# Tuning a nanobody against an S1C family serine protease

The target is an S1C family serine protease from Micromonospora maritima.

Target sequence: MAWTDRRRRPVHALRSAATAIRVVPAATGTIDSFSAGVGGVSSSVVTVTADGADGSALGSGIVLDTDGLILTNAHVVAAGSRFSVRLADGRTASATLVGSDAAADIALLRAGDLAGLTPAVLGSDATLRVGDAVLAFGSPLGLAGTVTSGIVSALDRPVDDMTGLIQTDAAINHGNSGGALVDTAGRVVGINVAIATTGQDEGSIGLGFAIPVDTVRAVVTRLTRGEEPA

Starting nanobody (both chains numbered sequentially): QVQLQESGGGLVQAGGSLRLSCAASGRTSSIVLMAWFRQTPGKEREFVAAIDPVLGSTLYADSVKGRLTISRGNAKNTVSLQMNVLKPDDTAVYYCAANTLRGGLSKTYWGQGTQVTVSS

All structures and effects on binding here are computed predictions, not measurements.

## Mutant 1

Problem: With S to G at position 29, N to P at 99 and G to S at 103, is the binder predicted to attach better?

Solution: No, far less well, and no reliable pose emerges. Binder S29 had hydrogen-bonded to target D160, and N99 to the backbone of target A196. Neither new side chain can make those bonds, but the cause cannot be singled out. The start remains the working design.

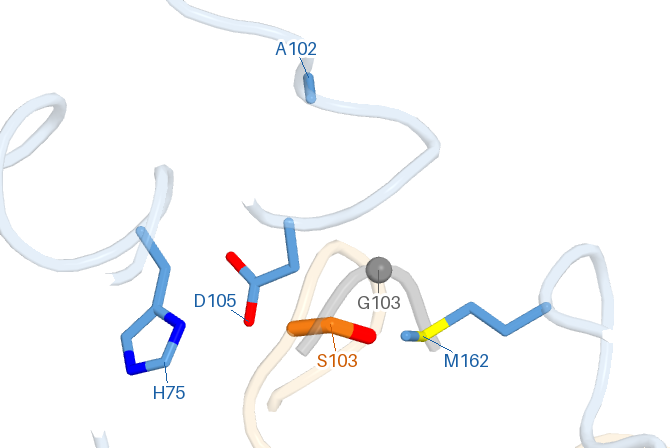
G to S at position 103 near target H75, D105 and M162, with the old side chain gray, the new orange and target residues blue. In every panel, a dashed line is a polar contact in that particular model; the text follows the consensus of the predictions, so the two can differ.

## Mutant 2

Problem: Would S to F at position 57, N to Y at 99 and G to N at 104 help or hurt?

Solution: Hurt badly, the prediction says, leaving placement uncertain. All three add bulk: in CDR2 against target I205, and in CDR3 beside target A196 and H75. Crowding is a plausible cause.

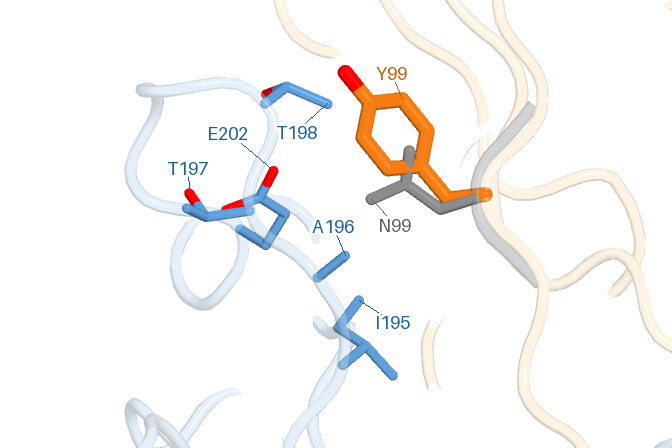
N to Y at position 99, overlaid on the earlier pose near target I195, A196 and T198.

## Mutant 3

Problem: What binding outcome follows S to K at position 30, T to Y at 58 and K to W at 107?

Solution: Severely impaired predicted binding, with no dependable pose. Binder S30 had rested against target D160, while T58 and K107 only grazed the target. Lysine might seem to suit an aspartate neighbour, so the contacts leave this unexplained.

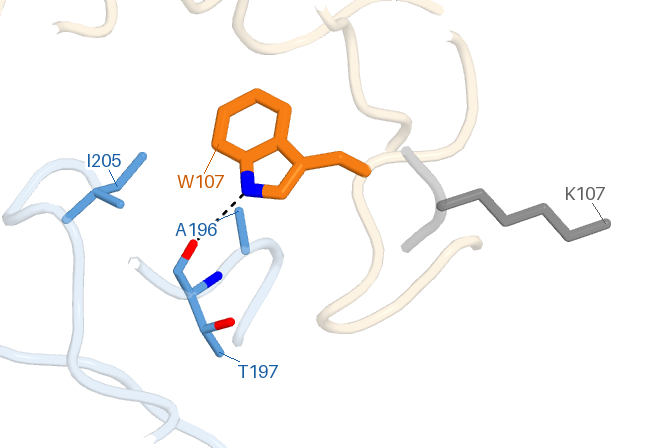
K to W at position 107 near target A196, T197 and I205.

## Mutant 4

Problem: Will S to G at position 29 and L to I at 105 let the binder engage more strongly?

Solution: No, it is expected to engage less strongly. Binder G29 keeps the backbone hydrogen bond to target D160 but lacks serine's side-chain bond, a likely cost. Binder I105 still leans on target H75, and new contacts with target T198 do not compensate.

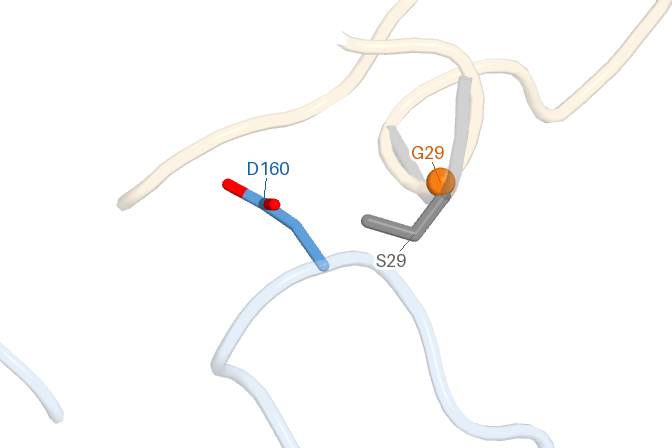
S to G at position 29 beside target D160.

## Mutant 5

Problem: Does the binder attach better after R to N at position 27, G to Y at 103 and G to R at 104?

Solution: No, modelled attachment is much poorer and the pose unresolved. Neutral asparagine cannot replace binder R27's salt bridges to target D160 and D161. Large side chains replacing the CDR3 glycines may also crowd target D105 and M162.

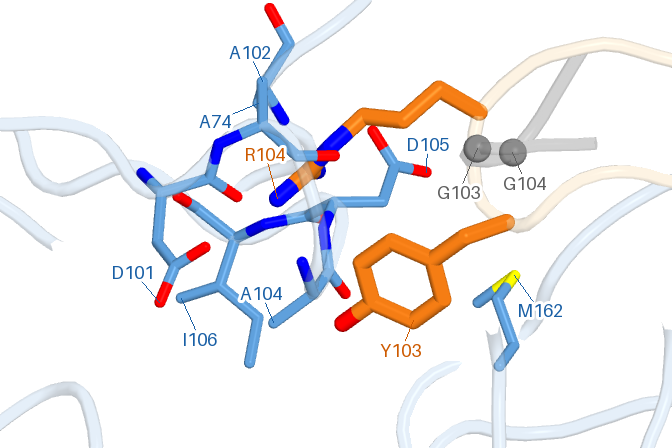
G to Y at position 103 and G to R at 104, overlaid on the earlier pose near target A102, D105 and M162.

## Mutant 6

Problem: Would G to I at position 103 and S to V at 106 help or hurt?

Solution: Hurt greatly, by prediction, with no trustworthy placement. Valine lacks the hydroxyl with which binder S106 could bond to the backbone of target A196. Branched isoleucine may also restrict the loop near target M162.

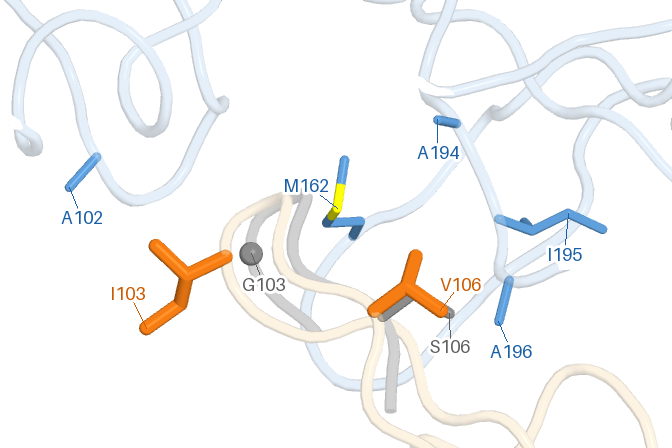
G to I at position 103 and S to V at 106 near target M162, I195 and A196.

## Mutant 7

Problem: How does binding fare with V to E at position 54 and G to L at 104?

Solution: Computed binding is heavily impaired, and the pose is uncertain. Binder V54 had lain against target R157, which already pairs with binder D52 and may gain little from another acid. Leucine may not fit between target H75 and V193.

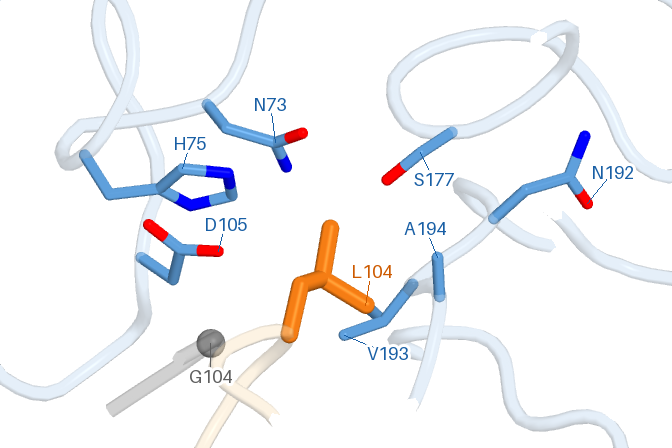
G to L at position 104, overlaid on the earlier pose near target H75, D105 and V193.

## Mutant 8

Problem: Will V to Y at position 54 and N to P at 99 strengthen engagement?

Solution: Yes, predicted engagement is far stronger, and this becomes the working design. Binder Y54 keeps contact with target R157 and reaches P158, both good partners for an aromatic ring. Binder P99 gives up the bond to target A196 but may stiffen CDR3, where L101 now meets target M162. Either mutation could drive the gain.

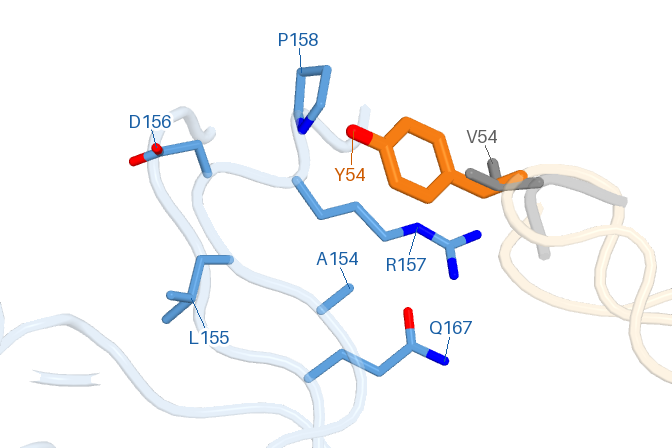
V to Y at position 54 beside target R157 and P158.

## Mutant 9

Problem: After Y to A at position 54, L to I at 105 and T to E at 108, does the binder attach better?

Solution: No, it is predicted to attach far less well. Binder A54 hardly reaches target R157 and loses P158, probably a major cost. Binder E108 bonds to the backbone of target T198, where T108 had bonded to A196 and T197. Position 105 retains target H75.

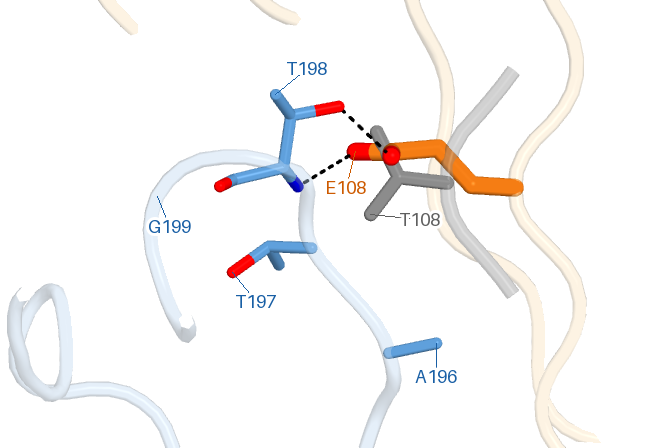
T to E at position 108 near target A196, T197 and T198.

## Mutant 10

Problem: Would V to I at position 32, G to D at 104 and S to E at 106 help or hurt?

Solution: Hurt substantially in the model, and the pose shifts. Binder I32 keeps valine's contacts, so suspicion falls on CDR3. Binder D104, possibly repelled by target D105, makes no lasting contact, and E106 loses the bond to target A196. Binder R102's salt bridge to target D160 also goes.

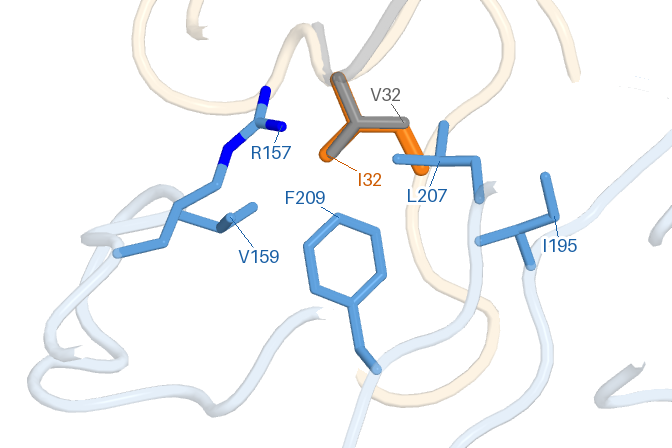
V to I at position 32 among target V159, I195, L207 and F209.

## Mutant 11

Problem: What happens to binding with L to V at position 59, G to S at 103 and L to I at 105?

Solution: Predicted binding improves, making this the working design. Binder S103 hydrogen-bonds to target D161 through backbone and side chain, a plausible source of the gain. Binder V59 loosens contact with target I205, while I105 stays against target H75. Serine 103 also appeared in mutant 1, so its companions evidently matter.

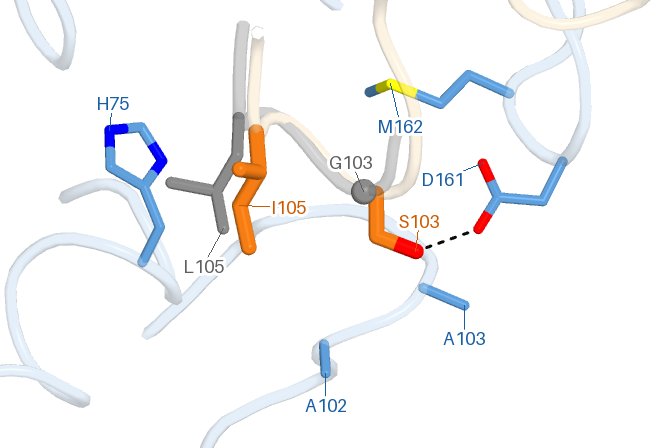
G to S at position 103 and L to I at 105 near target D161 and H75.

## Mutant 12

Problem: Will I to F at position 31, L to V at 33 and D to E at 52 make engagement stronger?

Solution: No, much weaker engagement is expected. Binder E52 keeps the salt bridge to target R157 but loses the hydrogen bond to Q167, suggesting that length matters alongside charge. Shorter V33 loses target I205, F31 only brushes R157, and binder V32's backbone bond to R157 disappears.

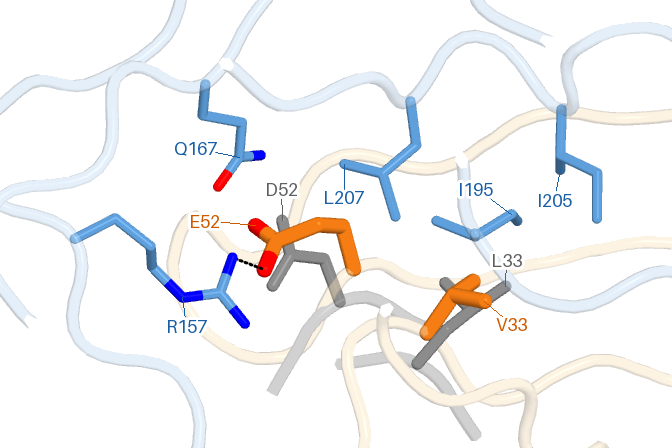
D to E at position 52 and L to V at 33 near target R157, Q167, I205 and L207.

## Mutant 13

Problem: Does the binder attach better with P to Y at position 53 and L to Y at 101?

Solution: No, computed attachment is far poorer. Binder Y101 gains a hydrogen bond to target D105 but loses leucine's contact with F209, and binder S103's backbone bond to target D161 goes. The ring may distort the loop's fit. Binder Y53 finds no stable partner.

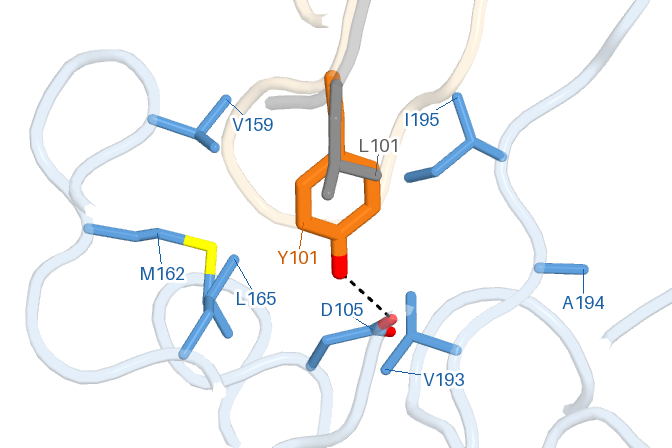
L to Y at position 101 near target D105, M162 and V193.

## Mutant 14

Problem: Would Y to E at position 54 and V to L at 59 help or hurt?

Solution: Hurt sharply, as predicted, with no convincing pose. Leucine 59 was present in earlier working designs, which points to position 54. Glutamate's charge apparently cannot replace the ring lying against target R157 and P158.

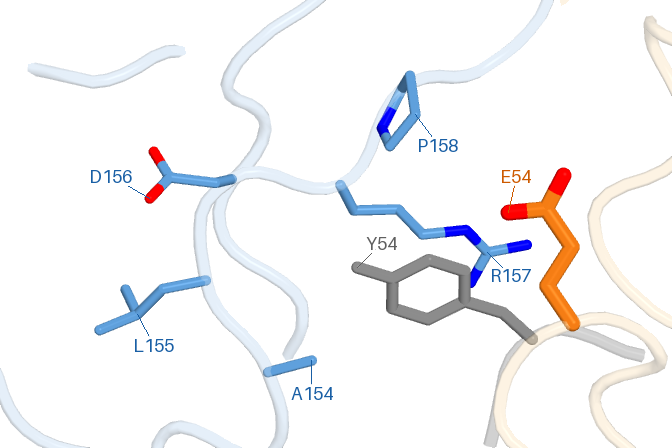
Y to E at position 54 beside target R157 and P158.

## Mutant 15

Problem: What is the binding outcome of D to K at position 52 and L to V at 101?

Solution: Greatly impaired modelled binding, without a settled pose. Lysine puts a positive charge where binder D52 had paired with target R157, inviting repulsion. Valine may be too short to reach target M162, V193 and F209 as leucine does.

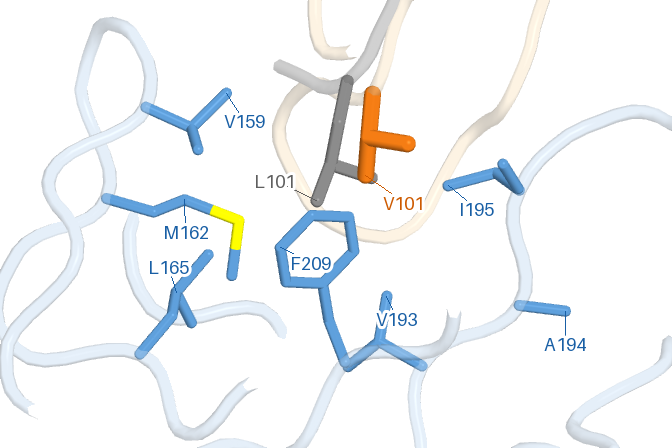
L to V at position 101, overlaid on the earlier pose near target M162, V193 and F209.

## Mutant 16

Problem: Will I to R at position 31 and Y to I at 54 let the binder engage more strongly?

Solution: No, far less strongly by prediction, and placement is unreliable. Binder R31 may repel target R157, which isoleucine had only skimmed. Binder I54 lacks tyrosine's flat face for target R157 and P158.

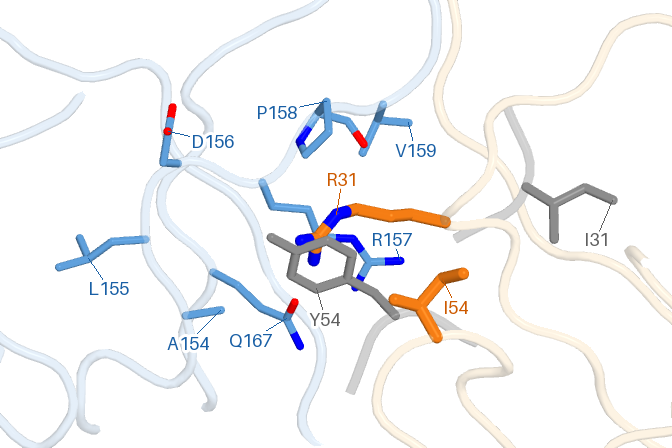
I to R at position 31 and Y to I at 54, overlaid on the earlier pose near target R157 and P158.

## Mutant 17

Problem: Is attachment better after R to I at position 27, L to Y at 101 and T to M at 108?

Solution: No, it is expected to be much worse, with no clear pose. Isoleucine removes binder R27's salt bridge to target D160, and Y101 may again fit poorly near target F209. Binder T108 had made only light contact, so its role is unclear.

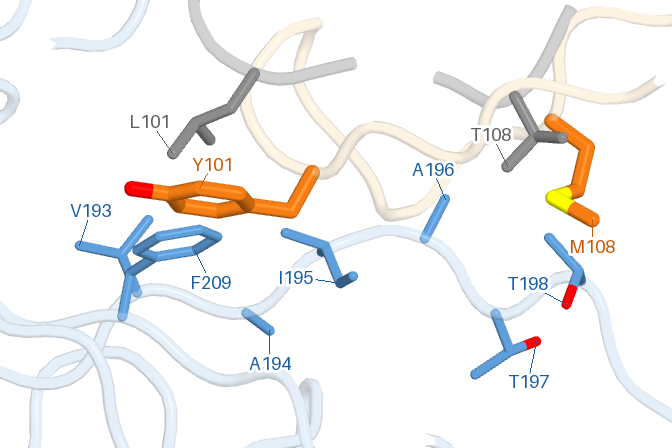
L to Y at position 101 and T to M at 108, overlaid on the earlier pose near target V193, T198 and F209.

## What this target wants

Mutant 11 is the best design overall, with a confidently modelled interface and far better predicted binding than the start. It carries Y54, V59, P99, S103 and I105.

Final sequence: QVQLQESGGGLVQAGGSLRLSCAASGRTSSIVLMAWFRQTPGKEREFVAAIDPYLGSTVYADSVKGRLTISRGNAKNTVSLQMNVLKPDDTAVYYCAAPTLRSGISKTYWGQGTQVTVSS

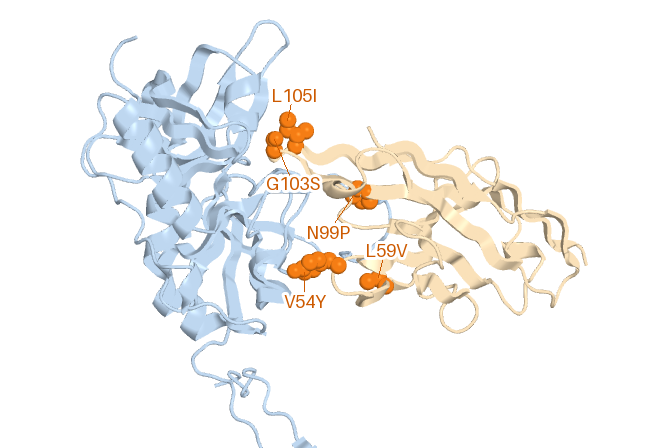
The final complex, target pale blue and binder pale orange, with side chains that differ from the start as orange spheres.

No mutation is tested alone, so these preferences are inferences. At target D160 and D161, the predictions favor arginines at binder positions 27 and 102 and serines at 29 and 103. Around target R157, they favor a short acid at binder 52 and tyrosine at 54.

The target's hydrophobic patch, including V193, I195, L207 and F209, suits aliphatic binder residues V32, L33 and L101. In CDR3, the predictions favor P99 by target T198, G104 and leucine or isoleucine at 105 by target H75, and S106 bonding to target A196.

They argue against any side chain at binder 104, bulk at 103 or 106, resizing L101, removing the charge of R27 or the ring of Y54, and placing positive charge beside target R157.